# Designing a minibinder for an archaeal flavodoxin

Target, an archaeal flavodoxin: MRSIMICASIHHGNTLKLAKAIAEILEARIAEPSEADPREIAEYDLAGFGSGIYYGKHHETVLKFAERLPRVHGLPAFVFSTSGLPRIPLIHDYHKPLIEILEGKGFRVLGEFTCRGYSTHGPLRAFGGINRGRPDDRDLERARRFAEGILEKLEELRRSRS

Starting binder: QVIVEEDEEDKLDEDDILIIAEYMQKFFPALKFMEKKGIKLSPKQIYEFFEVFLFMAFEEIKKRRQ

Structure prediction before any mutation:
């Protein structure tokens, strides 16, 4: 099984820290959007996509990378993020734009993961940043459990096709 | 079926949802007031303004849980 994770980590390394915890379980290659060719993603068995959250969505480099993906037929994927503020359905549903792109390309999104991350972006820097120390060890353990769930789901899909 | 690993800290009860709703009810009139005063905000600045209100809601939620 070959797994790749596309990760943009712009500030404080928050999302990369998360990606490393997930990749350790998945035995995945981590690449920034600039380090991978979108066409090569179709050669993997699992693709992850993640970044910090900016203006209610993933970083534009990840979104643009996803828009350049070839059409696939049910290739397993997942999304991940770090965010200064929590997800709230309808009003702060920040994974939706990326998931819609991936599903529109024919990916099968198996799961999504988010946790808080230390943020000094935008007007919240006037408060000295938020979520200092996040992601922490509890966040990383949650990420590992998520990755284990992804592996289990992938094995289920393999058995159903054999 | 989509795998979601939940954080207990981020779970919202009915009181939390009401607090968030109260701040959102303040956000839209505040934005309209700024527009009436001739203050023009870009889409990104509008989102930053929204983030401040959402942050204040979550700070109130955090205080009520202590």
């Amino acid at each position: 099984m070959r797994s790749i994770m596309i990760c943009a980590s712009i500030h404080h390394g928050n999302t990369l820290k998360l990606a490393k915890a997930i990749a350790e379980i998945l035995e995945a290659r981590i690449a920034e959007p600039s380090e991978a060719d979108p066409r090569e993603i179709a050669e993997y068995d699992l693709a992850g996509f993640g970044s910090g959250i900016y203006y209610g969505k993933h970083h534009e480099t990840v979104l643009k990378f996803a828009e350049r993906l070839p059409r696939v037929h049910g290739l397993p994927a997942f999304v991940f993020s770090t965010s200064g503020l929590p997800r709230i359905p309808l009003i702060h549903d920040y994974h939706k734009p990326l998931i819609e792109i991936l599903e529109g390309k024919g990916f099968r999104v198996l799961g999504e993961f988010t946790c808080r991350g230390y943020s000094t972006h935008g007007p919240l820097r006037a408060f000295g940043g938020i979520n200092r120390g996040r992601p922490d060890d509890r966040d990383l353990e949650r990420a590992r459990r998520f990755a284990e769930g992804i592996l289990e789901k992938l094995e289920e899909l393999r058995r159903s096709r054999s | 079926q989509v795998i979601v690993e939940e954080d207990e800290e981020d779970k919202l009860d009915e009181d939390d949802i009401l607090i968030i709703a109260e701040y959102m009810q303040k956000f839209f009139p505040a934005l309209k007031f700024m527009e009436k005063k001739g203050i023009k905000l870009s889409p990104k600045q509008i989102y930053e303004f929204f983030e401040v209100f959402l942050f204040m809601a979550f700070e109130e939620i955090k205080k009520r849980r202590q």

All structures and binding outcomes here are computed predictions, and none has been measured.

## Design 1

Q: The binder's loop residues Val2 and Asp7 meet the target's Gly111 and Arg134/Arg142, respectively, while helical Lys44 touches target Tyr55. After Val2→Asn, Asp7→Trp and Lys44→Val, how well is it predicted to bind?

A: Far less well than the starting binder, which remains the running best. No reliable placement emerges. Losing Asp7's two salt bridges is a plausible cause, though the changes are not separated.

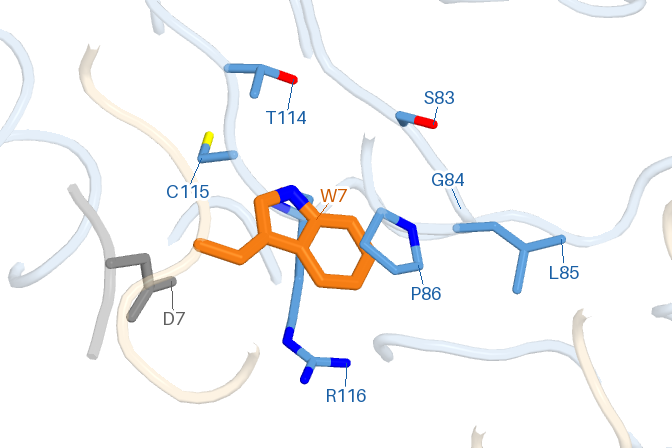
Asp7→Trp near target Pro86, Cys115 and Arg116, with old side chains gray, new ones orange and target residues blue. Dashes in these pictures mark polar contacts in a single prediction; the text goes by what most predictions agree on, which may be fewer bonds.

## Design 2

Q: In the binder's second helix, Glu48 contacts target Tyr55 and Pro123, Glu51 touches Leu85, and Phe58 covers Pro86 and Ile88. Would Glu48→Gln, Glu51→Leu and Phe58→Glu weaken predicted binding?

A: Yes, it would be weaker. Gln48 loses a hydrogen bond to Tyr55, Leu51 keeps Leu85, and Glu58 trades its packing for a salt bridge to target Arg116. Charge may suit that nonpolar patch poorly.

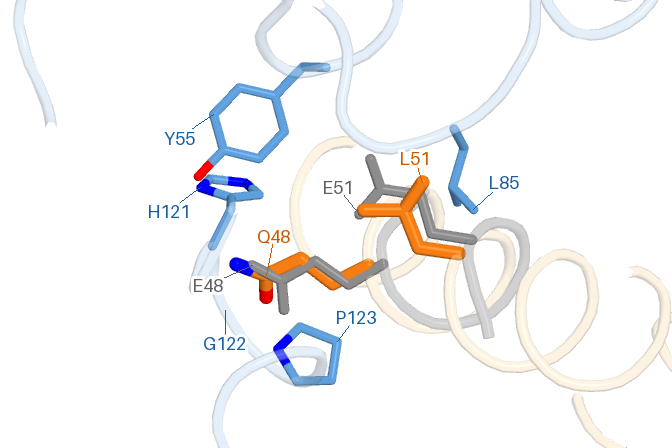
Glu48→Gln and Glu51→Leu beside target Tyr55, Leu85 and Pro123.

## Design 3

Q: The binder's strand residue Ile3 nestles against target Phe146, Gly149, Ile150 and Lys153. First-helix Ile20 and Met24 touch target Ile88 and Ile91. Is Ile3→Lys, Ile20→Asn and Met24→Trp predicted to be better, worse or a tie?

A: Worse. Trp24 keeps Ile91, but Asn20 only grazes the target, and Lys3 loses both packing and backbone hydrogen bonds. These greasy surfaces probably favor nonpolar partners.

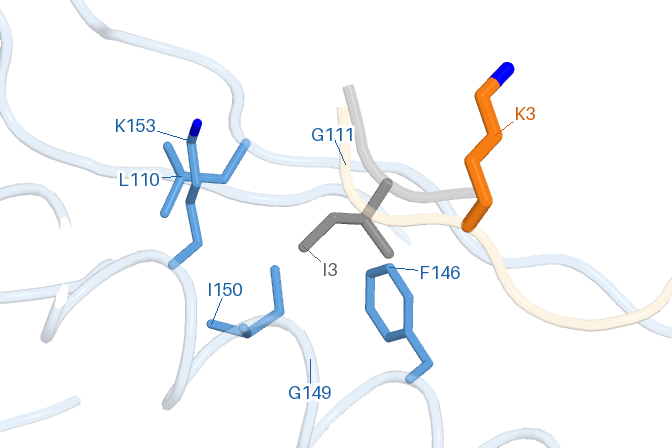
Ile3→Lys near target Phe146, Gly149, Ile150 and Lys153.

## Design 4

Q: In the binder's loop, Glu9 pairs with target Arg116 and Arg134, and Leu12 brushes Ile88. Phe58 covers target Pro86 and Ile88. How should binding fare after Glu9→Ser, Leu12→Ile and Phe58→Tyr?

A: Probably about the same, so the running best stays. Ser9 lets go of the target, while Ile12 and Tyr58 rest on Pro86. Glu9's salt bridges seem dispensable, at least in this combination.

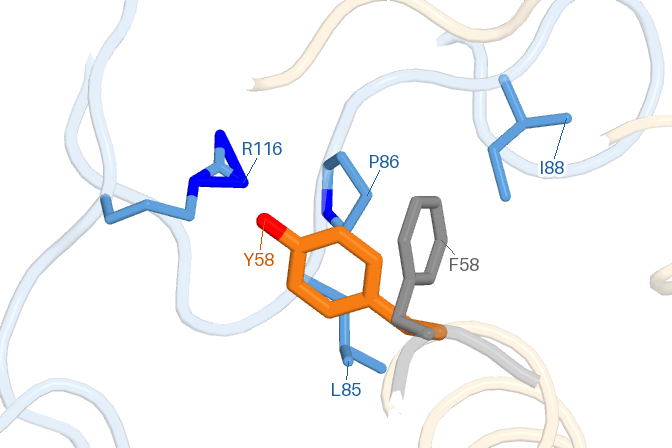
Phe58→Tyr near target Pro86, Ile88 and Arg116.

## Design 5

Q: Binder Glu5, on the strand, contacts target Phe113, Arg142 and Arg145. Glu6 skims Arg142, and helical Leu54 touches target Leu85, Ile88 and His92. Would Glu5→Leu, Glu6→Arg and Leu54→Phe lower predicted affinity?

A: Yes, it would drop. Leu5 gains target Phe146 but loses Phe113 and the Arg145 salt bridge, and Phe54 adds target Ile91. Arg6 brings positive charge near Arg142, which may be unfavorable.

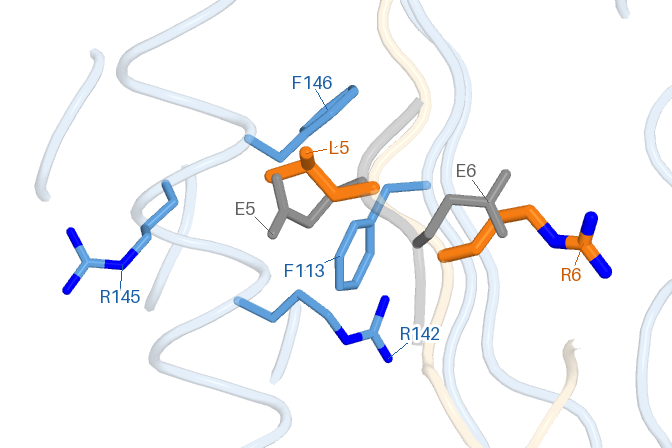
Glu5→Leu and Glu6→Arg near target Phe113, Arg142, Arg145 and Phe146.

## Design 6

Q: Binder Ile3 lies against target Phe146 and Ile150, Glu5 forms a salt bridge with Arg145, and Glu48 hydrogen-bonds to Tyr55. Is the prediction for Ile3→Met, Glu5→Ser and Glu48→Asp better, worse or a tie?

A: Better, and all three carry forward into the new running best. Met3 preserves Ile3's contacts, while Asp48 keeps only target Pro123. Ser5 hydrogen-bonds to target Arg142 and pairs its backbone with target Glu112 and Thr114. A small side chain may let the strands sit closer, though no change is tested alone.

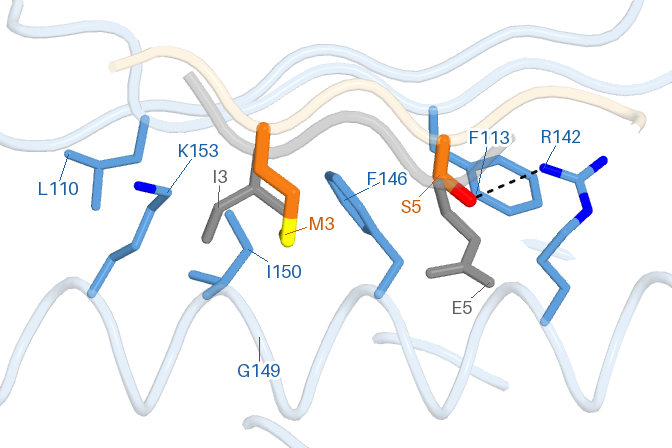
Ile3→Met and Glu5→Ser near target Phe113, Arg142, Phe146 and Ile150.

## Design 7

Q: Binder Glu9 now has no stable contact, while neighboring Asp10 touches target Pro86 and forms a salt bridge with Arg116. What binding is expected after Glu9→Leu and Asp10→Ile?

A: Much weaker than the running best, with no dependable binding position. Stripping two acids from a loop facing arginines probably hurts, especially at Asp10.

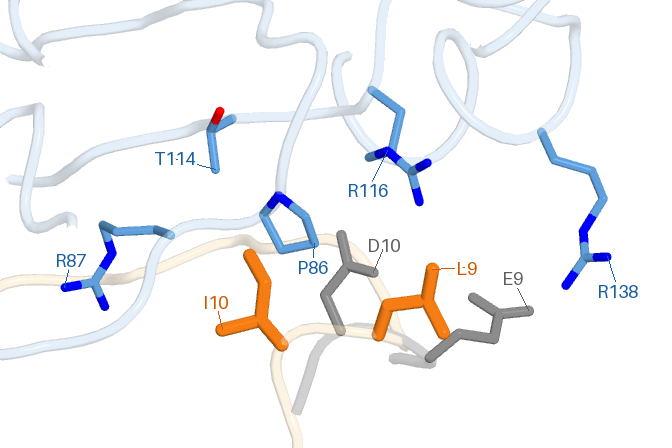
Glu9→Leu and Asp10→Ile near target Pro86, Arg87 and Arg116.

## Design 8

Q: Binder Ser5 hydrogen-bonds to target Glu112, Thr114 and Arg142, and Phe58 covers Pro86 and Ile88. Would the Ser5→Trp, Phe58→Val variant be expected to bind less well?

A: Yes, less well. Trp5 packs against target Phe113, Arg145 and Phe146 but loses the bonds to Thr114 and Arg142. Val58 keeps only Pro86. The large ring may disturb strand pairing.

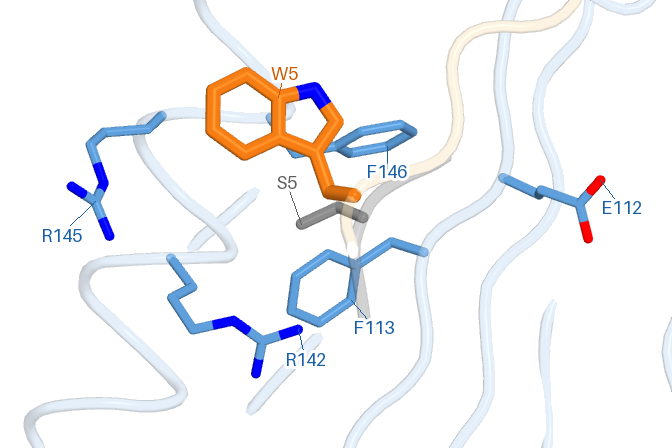
Ser5→Trp beside target Phe113, Arg142, Arg145 and Phe146.

## Design 9

Q: Binder Val4 touches target Glu112, and Glu6 pairs with Arg87. Second-helix Tyr47 packs against target Tyr55, Gly56 and His92, hydrogen-bonding to the last two. Does Val4→Arg, Glu6→Trp and Tyr47→Gln model as better, worse or a tie?

A: Worse. Arg4 gains a salt bridge to Glu112, Trp6 replaces its bridge with packing, and Gln47 retains only Tyr55. Losing Tyr47's ring and hydroxyl may outweigh the gains.

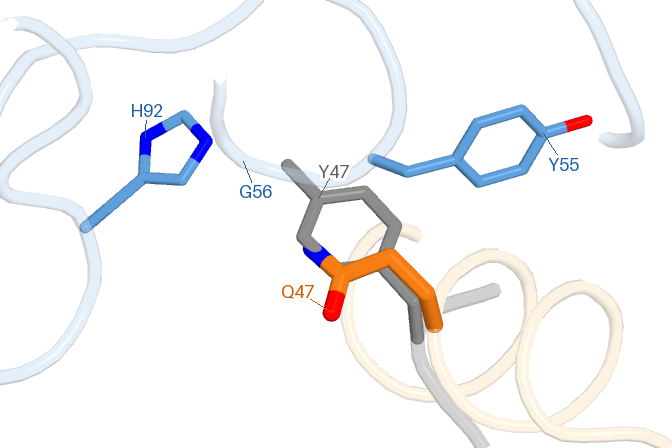
Tyr47→Gln beside target Tyr55, Gly56 and His92.

## Design 10

Q: The binder's loop residue Leu12 touches target Ile88, and second-helix Phe50 touches Ile91. After Leu12→Asn and Phe50→Trp, how well is it predicted to bind?

A: Far less well. Asn12 disengages. Trp50 adds target His92, but binder Met24 loses Ile91 and Tyr47 stops packing on His92. The larger ring may crowd its neighbors.

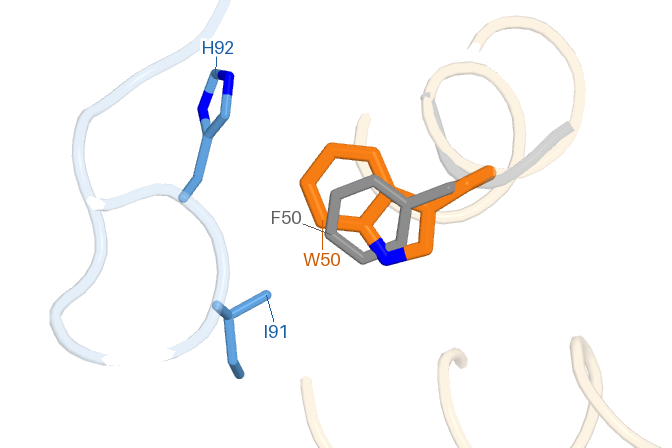
Phe50→Trp beside target Ile91 and His92.

## Design 11

Q: Binder Asp10 pairs with target Arg116, Tyr47 bonds to Gly56 and His92, and Phe50 touches Ile91. Would Asp10→Tyr, Tyr47→Gln and Phe50→Gln weaken predicted binding?

A: Yes, greatly. Tyr10 trades the salt bridge for a hydrogen bond and packing, Gln47 keeps only target Tyr55, and Gln50 scarcely reaches Ile91. The lost charge and both lost rings may contribute.

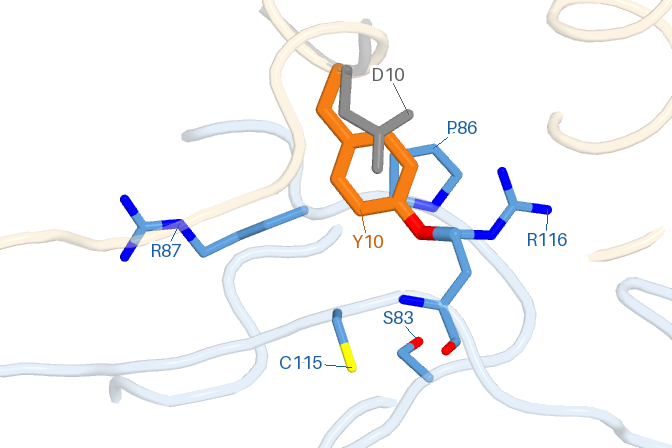
Asp10→Tyr near target Pro86, Arg87 and Arg116.

## Design 12

Q: The binder's first-helix Asp16 has no lasting target contact, and Phe58 covers target Pro86 and Ile88. Is Asp16→Glu with Phe58→Met predicted to be better, worse or a tie?

A: Better, so both join the running best. Glu16 stays clear of the target, Met58 keeps only Pro86, and binder Phe50 gains target His92. Flexible methionine may fit more easily, but the contacts do not clearly explain the gain.

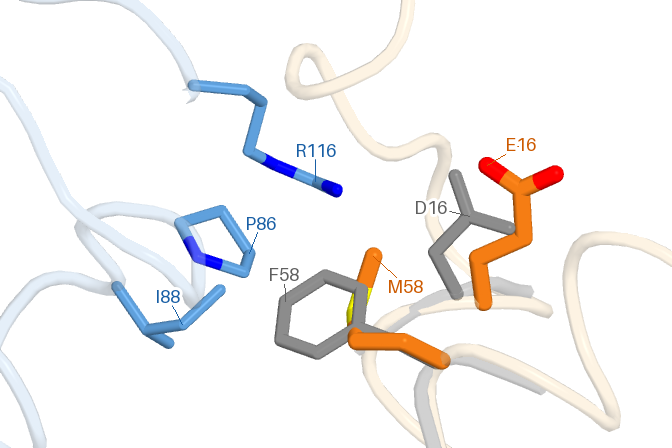
Phe58→Met and Asp16→Glu, with target Pro86, Ile88 and Arg116.

## Design 13

Q: Binder Val4 rests on target Glu112, whereas loop Glu8 and helical Phe49 make no regular contact. How should binding fare after Val4→Asp, Glu8→Pro and Phe49→Val?

A: Probably less well. Pro8 skims target Arg142, and Val49 stays away. Asp4 pairs with target Arg87, but binder Glu6 loses that partner and Ser5 loses target Thr114. Repulsion between Asp4 and Glu112 may unsettle the strand.

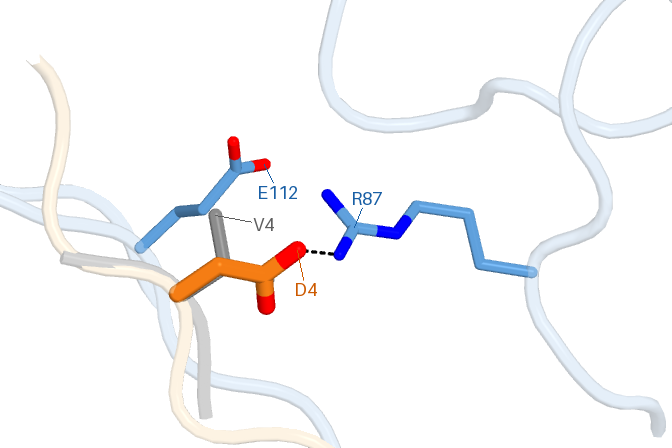
Val4→Asp beside target Arg87 and Glu112.

## Design 14

Q: Binder Ser5 bonds to target Glu112, Thr114 and Arg142, Glu6 pairs with Arg87, and Tyr47 bonds to His92. Would Ser5→Asp, Glu6→Trp and Tyr47→Ile lower predicted affinity?

A: Yes, sharply. Asp5 forms a salt bridge with Arg142 but loses Thr114, Trp6 merely packs on Arg87, and Ile47 keeps only target Tyr55. One new bridge seemingly cannot offset these losses.

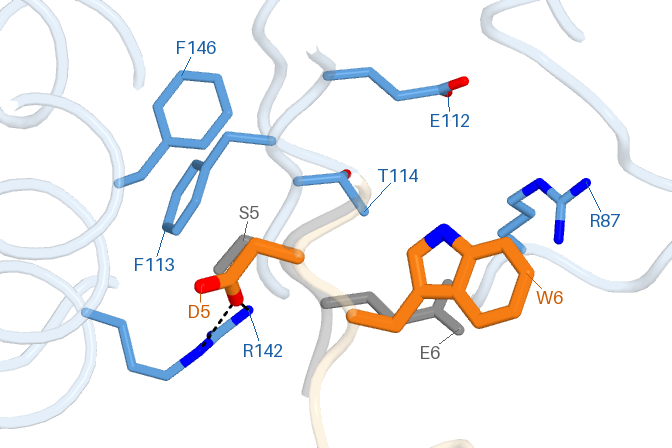
Ser5→Asp and Glu6→Trp near target Arg87, Thr114 and Arg142.

## Design 15

Q: Binder Ser5 pairs with the target's strand, Asp48 touches target Pro123, and helical Phe55 contacts target Leu85, Leu124, Phe127 and Ile130. Does Ser5→Gln, Asp48→Ile and Phe55→Trp model as better, worse or a tie?

A: Worse. Trp55 keeps the same partners and Ile48 adds target Tyr55, but Gln5 loses Ser5's hydrogen bonds. Position 5 again appears to favor serine.

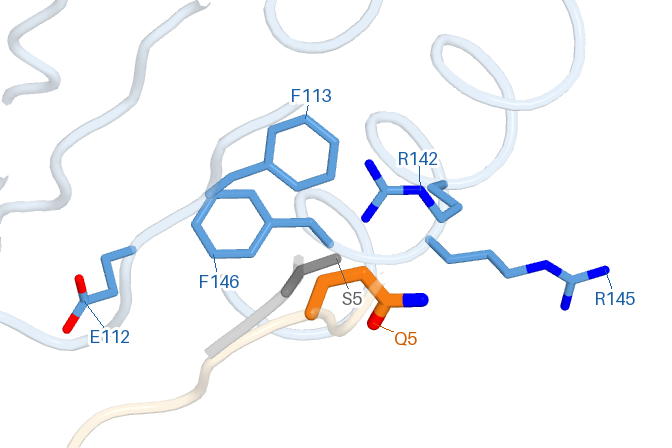
Ser5→Gln near target Glu112, Phe113, Arg142 and Phe146.

## Design 16

Q: Binder Val4 touches target Glu112, while first-helix Ala21 has no firm contact. What binding is expected after Val4→Asp and Ala21→Leu?

A: Weaker than the running best. Leu21 just brushes target Ile91. Asp4 again sits near Glu112 and takes target Arg87 from binder Glu6, suggesting that this shared change is costly.

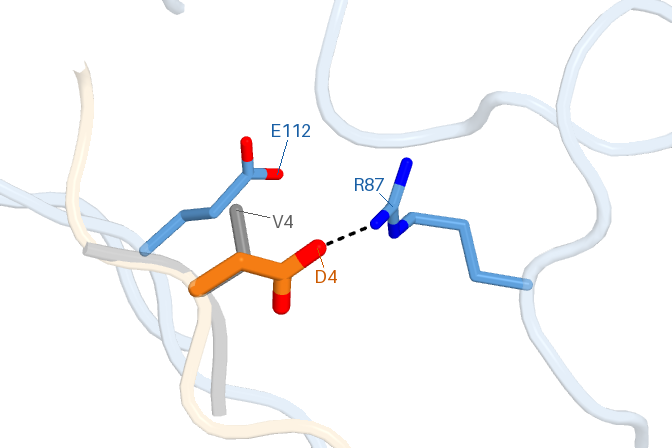
Val4→Asp with target Arg87 and Glu112.

## Design 17

Q: Binder Val4 lies on target Glu112, and first-helix Ile17 makes no consistent contact. Would the Val4→Asp, Ile17→Tyr variant be expected to bind less well?

A: Yes, less well. Tyr17 grazes target Ile88 and Pro89. Asp4 repeats its pairing with target Arg87, and binder Ser5 loses hydrogen bonds to target Thr114 and Arg142. The recurring pattern points to Asp4, though it is never tried alone.

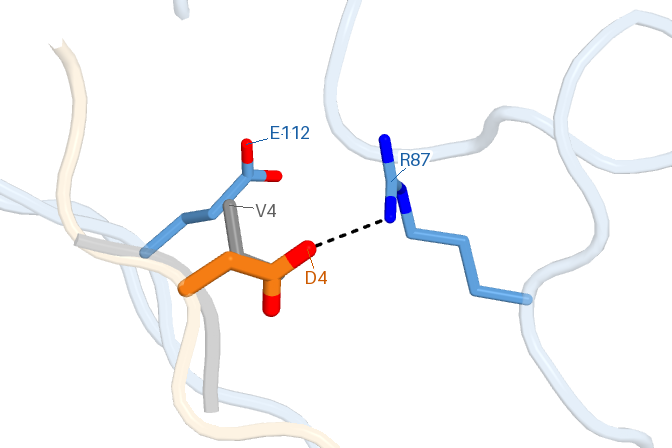
Val4→Asp near target Arg87 and Glu112.

## Design 18

Q: Binder Glu6 and Glu9 form salt bridges with target Arg87 and Arg134, and Glu51 touches Leu85. Is the prediction for Glu6→Ser, Glu9→Pro and Glu51→Met better, worse or a tie?

A: Far worse. Met51 adds target His121, Pro123 and Leu124, but both bridges vanish and binder Ser5 loses backbone bonds to target Thr114 and Arg142. Since Ser9 was tolerated, proline's rigidity or losing Glu6 may matter more than Glu9's charge.

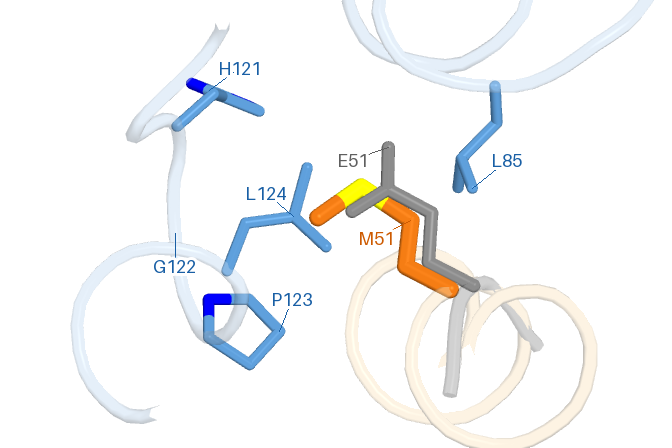
Glu51→Met beside target Leu85, His121, Pro123 and Leu124.

## What this target wants

Design 12 is the overall best, combining Ile3→Met, Glu5→Ser, Asp16→Glu, Glu48→Asp and Phe58→Met. It is predicted to bind far better than the starting binder, with a confidently modelled interface.

Final binder: QVMVSEDEEDKLDEDEILIIAEYMQKFFPALKFMEKKGIKLSPKQIYDFFEVFLFMAMEEIKKRRQ

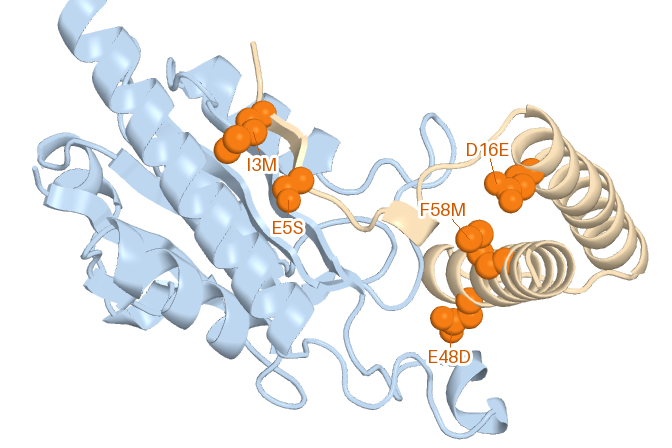
The whole final complex, with the target pale blue, the binder pale orange and changed side chains as orange spheres.

The predictions favor a binder strand paired along target Leu110 to Thr114, with nonpolar Met3 against Phe146 and Ile150, uncharged Val4 beside Glu112, and small, hydrogen-bonding Ser5. They also favor an acidic loop, with binder Glu6, Asp7 and Asp10 facing target Arg87, Arg134, Arg142 and Arg116.

On the second helix, they favor Tyr47 at target His92 and Phe50 at Ile91. Nonpolar binder Leu54, Phe55 and Met58 cover the patch around target Leu85, Pro86 and Phe127.

Because changes come in groups, the cautions are inferences. The predictions argue against charge at binder positions 3, 4 and 58, larger side chains at 5 and 50, replacing Tyr47, and removing the acids at 6, 7 and 10. Extra packing does not reliably make up for disturbed strand pairing or lost salt bridges.